A methionine flanked by two glycines would be unusually free to move; the one at this site has a single glycine next to it, followed by an isoleucine and a proline, making a largely nonpolar stretch of loop. It belongs to the target, an ester cyclase from Chloroflexota, and the design facing it is a 71-residue minibinder. All structures and binding effects here are computed, and none is measured.

Target sequence: MVRWNPEKSDRRAGPYRRHWPSTSGRSNTVSTEENKAVVRRLMDALNDRVWPTGDLTAADPFISPSYMYHDPANPLTGREGFRRLVDLYRTAFPDTRFTIEDQIAEGDRVLTRMTARGTHTGPLMGIPASGRPIEVSVLSLMRVVGGQVVEEWERFDTAHLLAQIGALPAPGSAPPR

Starting binder: MEDMSFEELLEELRKEVEKSDSPEAKKYEKNAKNIFKYGEENKDKFGGFSEEQIEELAKEMVIRIIKQFKN

Predicted starting complex, target first:
């Protein structure tokens, strides 16, 4: 039986050169480290500019005009969509700080595990301020193109957040008296 | 319960709240109503939650509270 020798298949560098790495004057493919850095700079803008000052536009350099926030029932679009989402949580928790706990990246996608910490001193969707602290684990998957976030999928435990501020009973707690 | 309307769930919760006479249960009921009202008041805002999303959140809150009474 004659074994096929892939080294003698002579497209001499053709497939590998065409596939990897793909750079064409202006980078169409950036490293995963560059994509992680974009997300870190976005989070820095949120921590250092957006939340402390209320300047919702400070994140715009990192958000694509075509940004899509994927919610199965209600996707938000554009920079305005991103700002409205941020404004909702900033109104309720104006002292929020985000800490990146871990980042994993492949291709144009960055998964960030972070902790959001703050104090419930403003209204949240009609729930009046409780004064209680919050600490929420958040997973955010972001697609980064051209140094900007173009898509985001985000998950955190909403019921846990509502329980922390006293808006819901904690899971497994005794019935209210 | 998951196939009940929000109004039907609220009525069941109201009965449980009246039976318990619990200030915390009354607070939870008020919070669910506030979220529902928020959805009604903001249904026309671009990039916000739809009225359907807010209703589903409010229903999930009410279901969770009712389950606490039946725990």
């Amino acid at each position: 039986m004659v074994r096929w020798n892939p080294e003698k298949s002579d497209r001499r560098a053709g497939p590998y050169r065409r596939h990897w790495p793909s750079t064409s004057g202006r980078s169409n493919t950036v490293s995963t480290e560059e994509n992680k850095a974009v997300v870190r700079r976005l989070m820095d803008a949120l921590n250092d500019r957006v939340w402390p000052t209320g300047d919702l536009t400070a994140a715009d350099p990192f958000i694509s005009p075509s940004y899509m926030y994927h919610d199965p029932a209600n996707p938000l679009t554009g920079r305005e969509g991103f700002r409205r989402l941020v404004d909702l949580y900033r109104t309720a928790f104006p002292d929020t700080r985000f800490t990146i706990e871990d980042q994993i990246a492949e291709g144009d996608r960055v998964l960030t595990r972070m902790t959001a910490r703050g104090t419930h001193t403003g209204p949240l969707m009609g729930i009046p301020a409780s004064g209680r602290p919050i600490e929420v684990s958040v997973l955010s998957l972001m697609r980064v193109v051209g140094g900007q976030v173009v898509e985001e999928w985000e998950r955190f435990d909403t019921a846990h957040l509502l329980a922390q501020i006293g808006a819901l009973p904690a899971p497994g707690s005794a019935p209210p008296r | 319960m998951e196939d009940m309307s929000f109004e039907e769930l609220l009525e069941e919760l109201r009965k449980e709240v009246e039976k318990s006479d619990s200030p915390e249960a009354k607070k939870y009921e008020k919070n669910a109503k506030n979220i529902f009202k928020y959805g009604e008041e903001n249904k026309d805002k671009f990039g916000g939650f739809s009225e359907e999303q807010i209703e589903e959140l409010a229903k999930e809150m009410v279901i969770r509270i009712i389950k606490q009474f039946k725990n």

Substitutions are always in the binder. Each variant is made from, and compared with, the current lead, initially the starting design.

## Variant 1

Problem: How does the design fare with Y28I and N34Q, both in helix 2?

Solution: It ranks lower. In the lead, Y28 rests against target A167, L168, P169 and P176, while N34 hydrogen-bonds to the backbone of target G126. The variant cannot be placed reliably, so its contacts are unknown and neither substitution can be singled out.

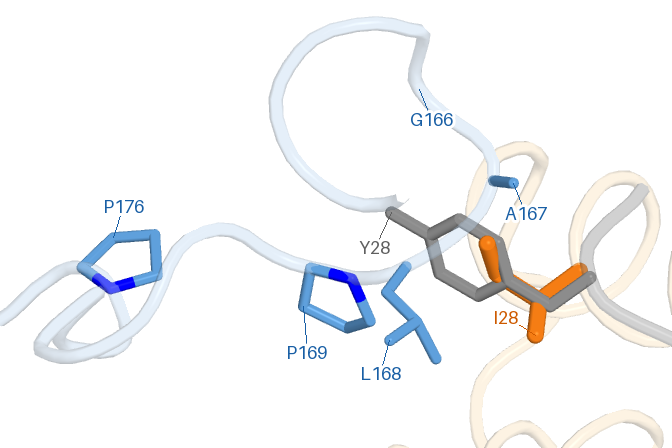
Y28I near target A167, L168, P169 and P176, with the old side chain gray, the new one orange and target residues blue. The close-ups each come from a single predicted structure, whose polar contacts are dashed; the description keeps to bonds found in a majority of the models.

## Variant 2

Problem: What follows from I35Y in helix 2 together with the loop substitutions S22A and K45H?

Solution: The combination is predicted to impair binding. Originally S22 meets target P176 and R177, I35 lies against target I127, and K45 grazes target R84. No dependable pose emerges afterward. Tyrosine may crowd position 35, but that effect is not isolated.

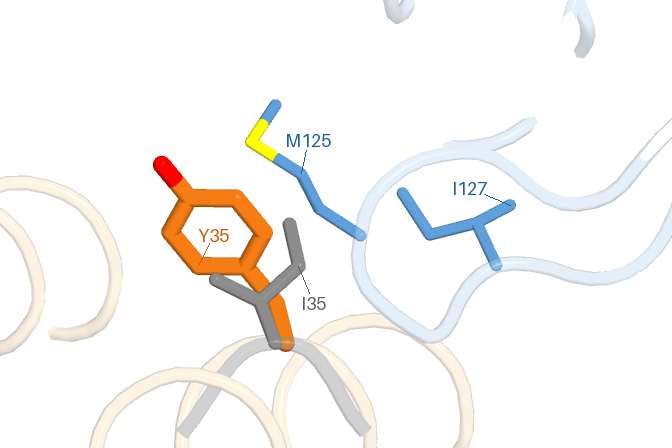
I35Y beside target M125 and I127.

## Variant 3

Problem: What does N71Q do at the binder's C-terminus?

Solution: The ranking is about the same, and the lead stays. Asparagine brushes target P175; the longer glutamine also reaches target S173, but both contacts are marginal.

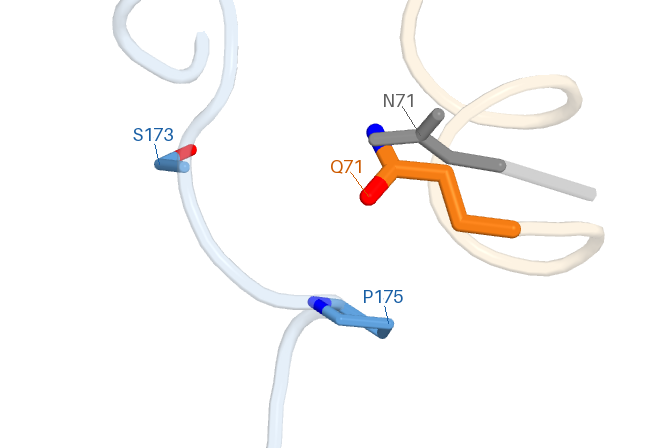
N71Q beside target S173 and P175.

## Variant 4

Problem: How do the smaller side chains of Y28A and N34S fare in helix 2?

Solution: They come out behind in the prediction, again without a trustworthy pose. Alanine probably cannot cover the nonpolar target surface under Y28, and serine may fall short of target G126. Either could matter.

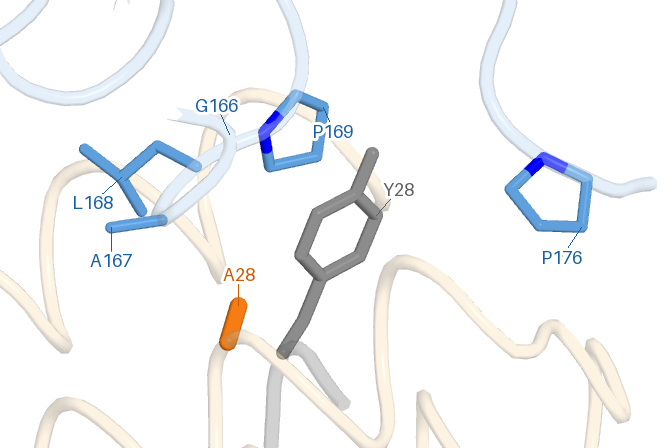
Y28A beside target A167, L168, P169 and P176.

## Variant 5

Problem: What is the effect of Q68Y in helix 3?

Solution: The modelled interaction gets stronger, and this becomes the current lead. Glutamine contacts target P169 and hydrogen-bonds to target S173. Tyrosine lies along target P169, S173, A174 and P175, bonding to the A174 backbone instead. Binder F69 shifts from target P176 to P175, and binder S22 leaves target R177. Aromatic rings stack well on prolines, which plausibly explains the gain.

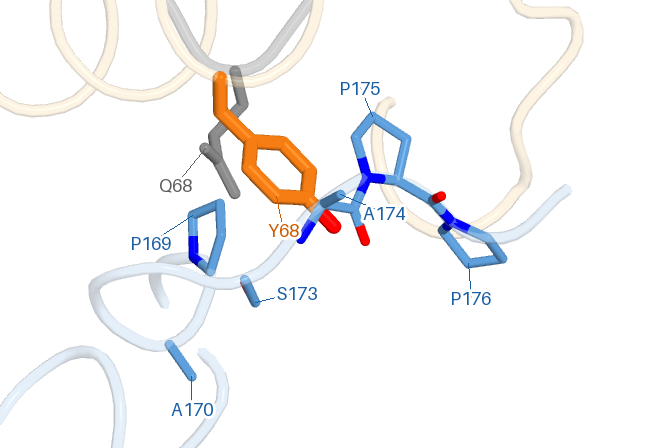
Q68Y beside target P169, S173, A174 and P175.

## Variant 6

Problem: Where does Y28R, in helix 2, rank?

Solution: It ranks lower. Arginine keeps tyrosine's contacts with target A167, L168 and P169 and adds a hydrogen bond to the target G166 backbone, while binder F49 loses target L88. The new bond may not repay the cost of putting a charge against a nonpolar patch.

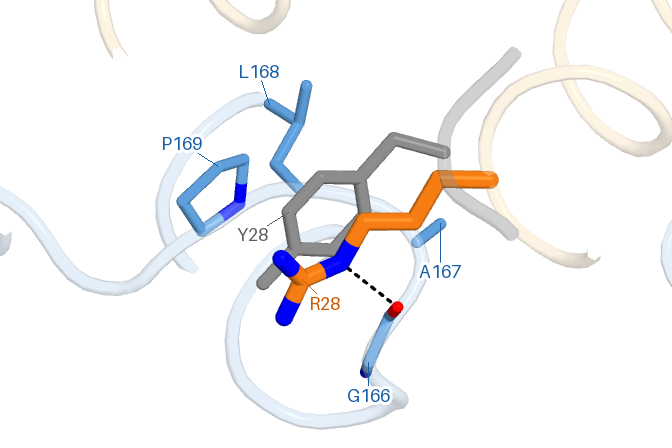
Y28R beside target G166, A167, L168 and P169.

## Variant 7

Problem: What happens with E24R in helix 2 plus Q53I and Y68Q in helix 3?

Solution: The modelled interaction weakens. R24 and binder S22 gain contacts with target P176 and R177. However, I53 merely rests on target D71, where glutamine made a hydrogen bond, and lets go of target A73. Q68 keeps target P169 and bonds to the target A170 backbone but gives up S173 through P175. Undoing Q68Y probably contributes.

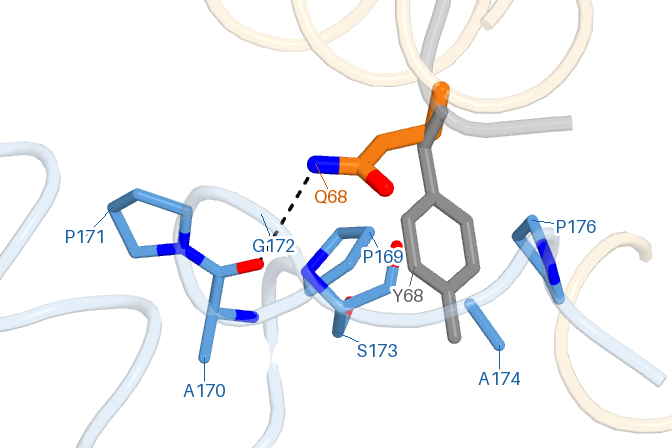
Y68Q beside target P169, A170, S173 and A174.

## Variant 8

Problem: How do S50D and E60Y, both in helix 3, affect the design?

Solution: The prediction is essentially level, so neither is kept. D50 loses serine's hydrogen bond to target N74 and only skims A73 and N74. Y60 reaches target A159, whereas glutamate had no lasting partner, and binder F49 loses target L88. The gains and losses may cancel.

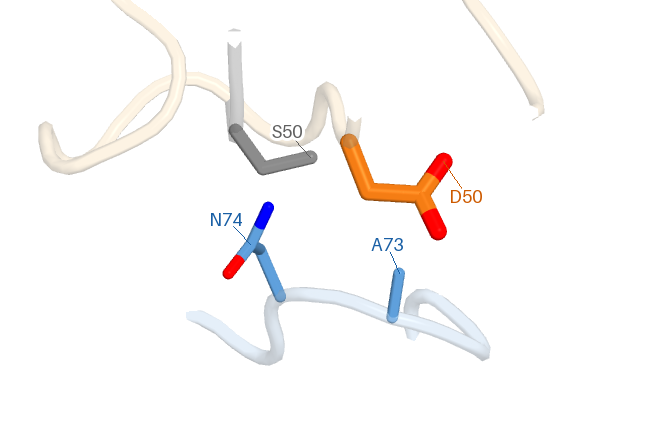
S50D beside target A73 and N74.

## Variant 9

Problem: What comes of shortening an acidic side chain in helix 3 with E60D?

Solution: The variant comes out ahead in the prediction and is the new lead. Neither glutamate nor aspartate touches the target consistently, so the contacts do not explain this result.

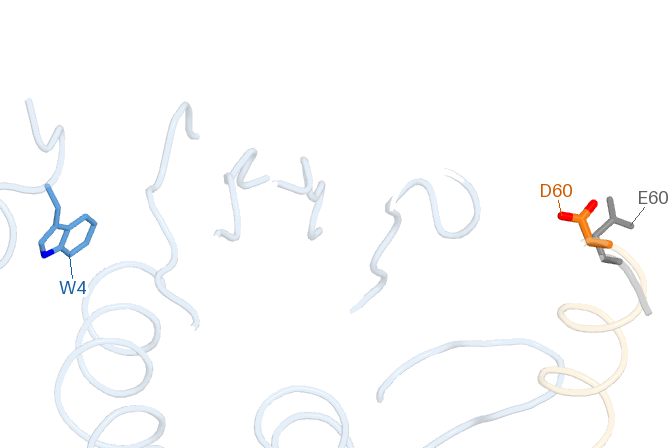
E60D shown with target W4.

## Variant 10

Problem: How does helix 3 respond to R64K with Y68I?

Solution: The modelled interaction gets much weaker. K64 retains target A159 but loses arginine's contact with L168. I68 holds only target P169, surrendering S173 through P175 and the backbone hydrogen bond, although binder F69 gains target P176. Both new side chains cover less of the target, and either could account for the drop.

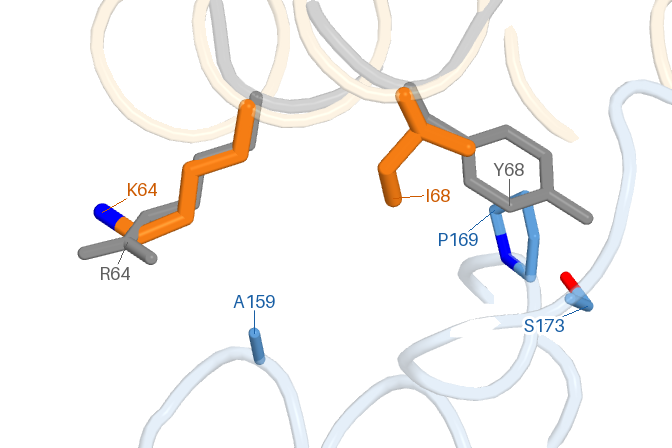
Y68I and R64K near target A159, P169 and S173, with the old binder laid onto the new pose.

## Variant 11

Problem: What is the result of E24K, K27Y and Y38L, all in helix 2?

Solution: The design ranks far lower. K24 loses glutamate's faint contact with target P176. Y27 only grazes target G166, as lysine did, along with I127. L38 keeps target M125 and adds G126. Binder I35 gains target M125, while binder L57 loses target T158. These modest shifts leave so large a fall unexplained.

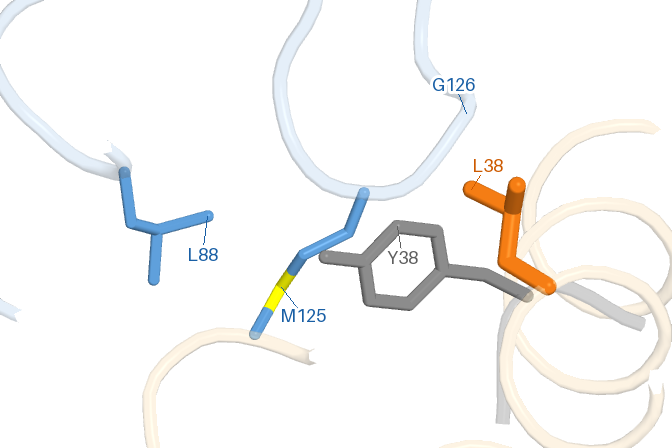
Y38L beside target L88, M125 and G126.

## Variant 12

Problem: What does E24W do in helix 2?

Solution: It is predicted to impair binding. Glutamate brushes target P176, whereas tryptophan finds no stable partner, and binder Q53 loses its hydrogen bond to target D71. A large ring seems to offer little without a surface to lie on.

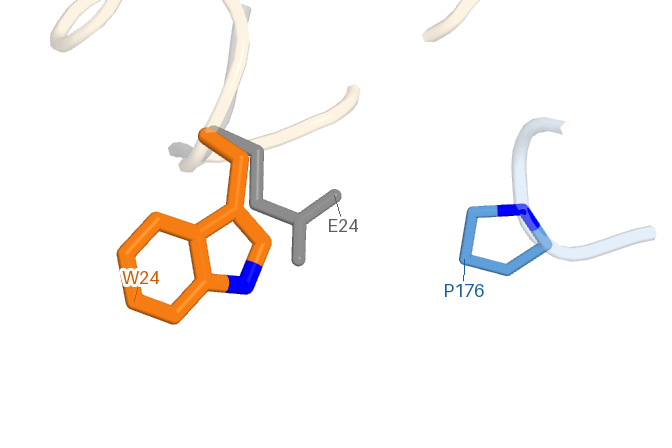
E24W near target P176.

## Variant 13

Problem: How does Y28I, in helix 2, fare by itself?

Solution: It falls far behind in the prediction. Tyrosine covers target A167, L168 and P169, but isoleucine yields no credible pose. Nonpolar character alone is evidently insufficient; branching next to the backbone may fit this helical position poorly.

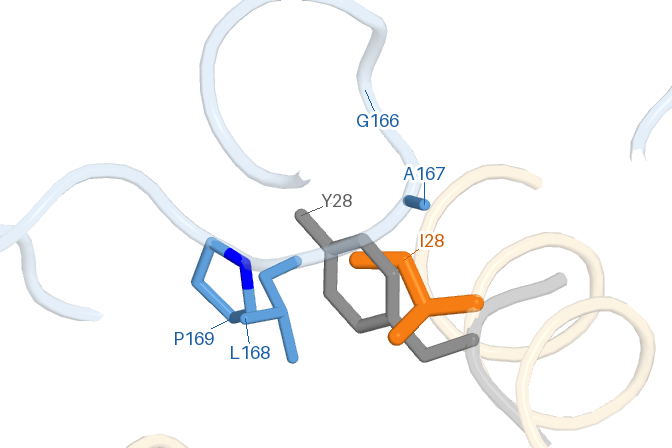
Y28I beside target G166, A167, L168 and P169.

## Variant 14

Problem: What happens when Y28L is paired with Y38W in helix 2?

Solution: The pair ranks higher and is carried forward. L28 preserves the contacts with target A167, L168 and P169, perhaps because leucine branches farther out than isoleucine. W38 keeps target M125 and spreads its larger ring to L88 and G126. As in variant 11, binder I35 gains target M125 and binder L57 loses target T158. Tryptophan's added coverage is a plausible cause, but neither substitution is tested alone.

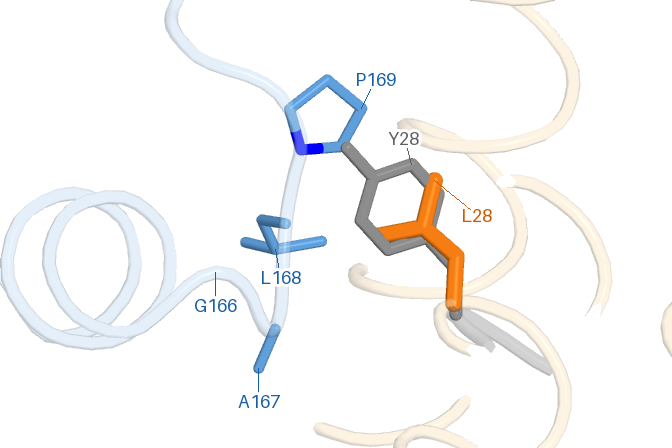
Y28L beside target G166, A167, L168 and P169.

## Variant 15

Problem: How do I35V in helix 2 and F49K in the following loop perform?

Solution: Together they are predicted to improve binding, giving a new lead. V35 keeps target I127 but releases M125. F49 only skims target N74 and M125, whereas K49 settles against target A73, and binder F46 gains target L76. The binder's loop may sit better, though the credit cannot be divided.

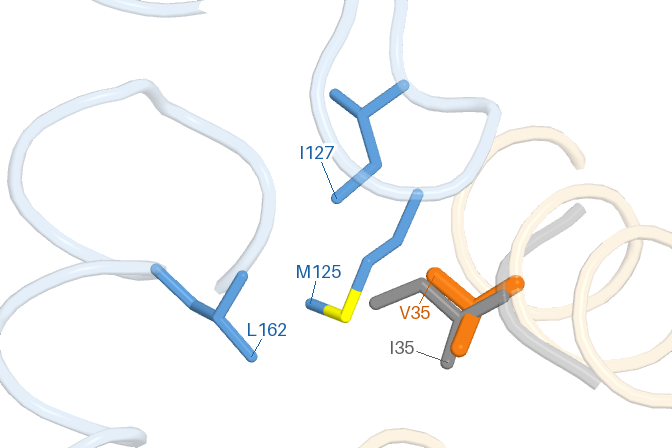
I35V beside target M125, I127 and L162.

## Variant 16

Problem: What is the effect of N31Y in helix 2, I66L in helix 3 and N71Q at the C-terminus?

Solution: The modelled interaction strengthens, and all three are kept. Y31 retains target I127 and A167 and adds P128, another ring meeting a proline. Position 66 has no persistent target contact before or after. Q71, previously neutral alone, now hydrogen-bonds to the target S173 backbone and rests on P175, where asparagine had no firm hold. Binder K27 bonds to the target G166 backbone, and binder M61 loses target A167. No single substitution can claim the gain.

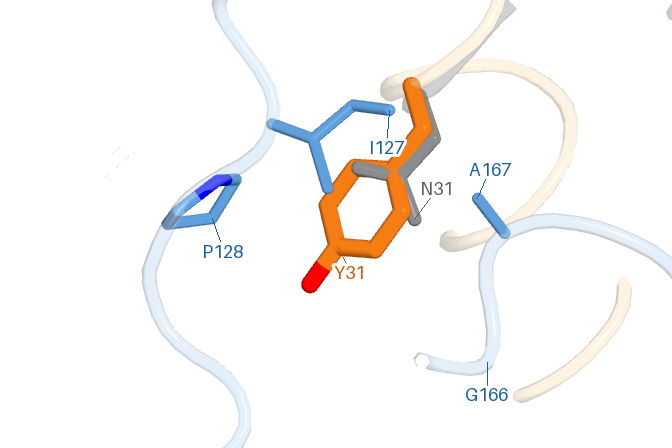
N31Y beside target I127, P128, G166 and A167.

## What the target wants

Variant 16 is the best design overall, ranking far above the start with a confidently predicted interface. It carries Y28L, N31Y, I35V, Y38W, F49K, E60D, I66L, Q68Y and N71Q.

Final binder: MEDMSFEELLEELRKEVEKSDSPEAKKLEKYAKNVFKWGEENKDKFGGKSEEQIEELAKDMVIRILKYFKQ

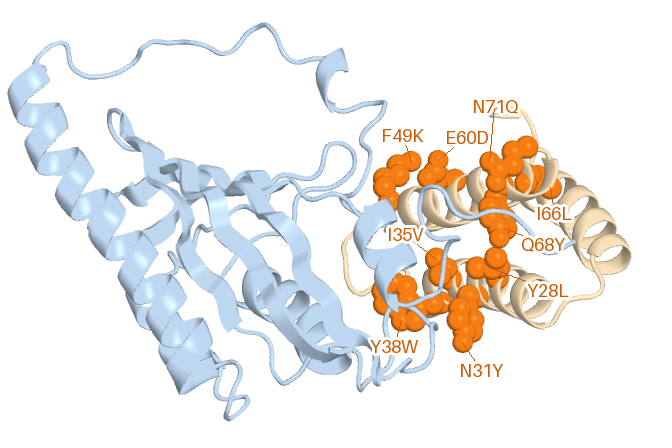
The final complex, with the target pale blue, the binder pale orange and side chains that differ from the start as orange spheres.

The predictions favor broad nonpolar coverage of two target loop segments. Along target M125 to P128, they favor aromatic rings at binder positions 31 and 38 and a compact aliphatic side chain at 35, although these gains all come in combinations. Target A167 to P169 suits leucine or tyrosine at binder position 28, with binder M61, R64 and I65 gathered around target L168. The clearest individual preference at the interface is tyrosine at 68, lying along target P169 and S173 to P175. Binder F46 adds nonpolar contact with target L76, R84 and L88.

Polar side chains complete the modelled interface: binder K27, N34 and Q71 hydrogen-bond to the target backbone, and binder Q53 to target D71. Aspartate at binder position 60 is favored for reasons the contacts do not reveal.

The predictions argue against isoleucine or arginine at binder position 28, tryptophan at 24, and giving up the ring at 68. They also caution against judging by added contacts alone, since a variant can gain a hydrogen bond and still rank lower.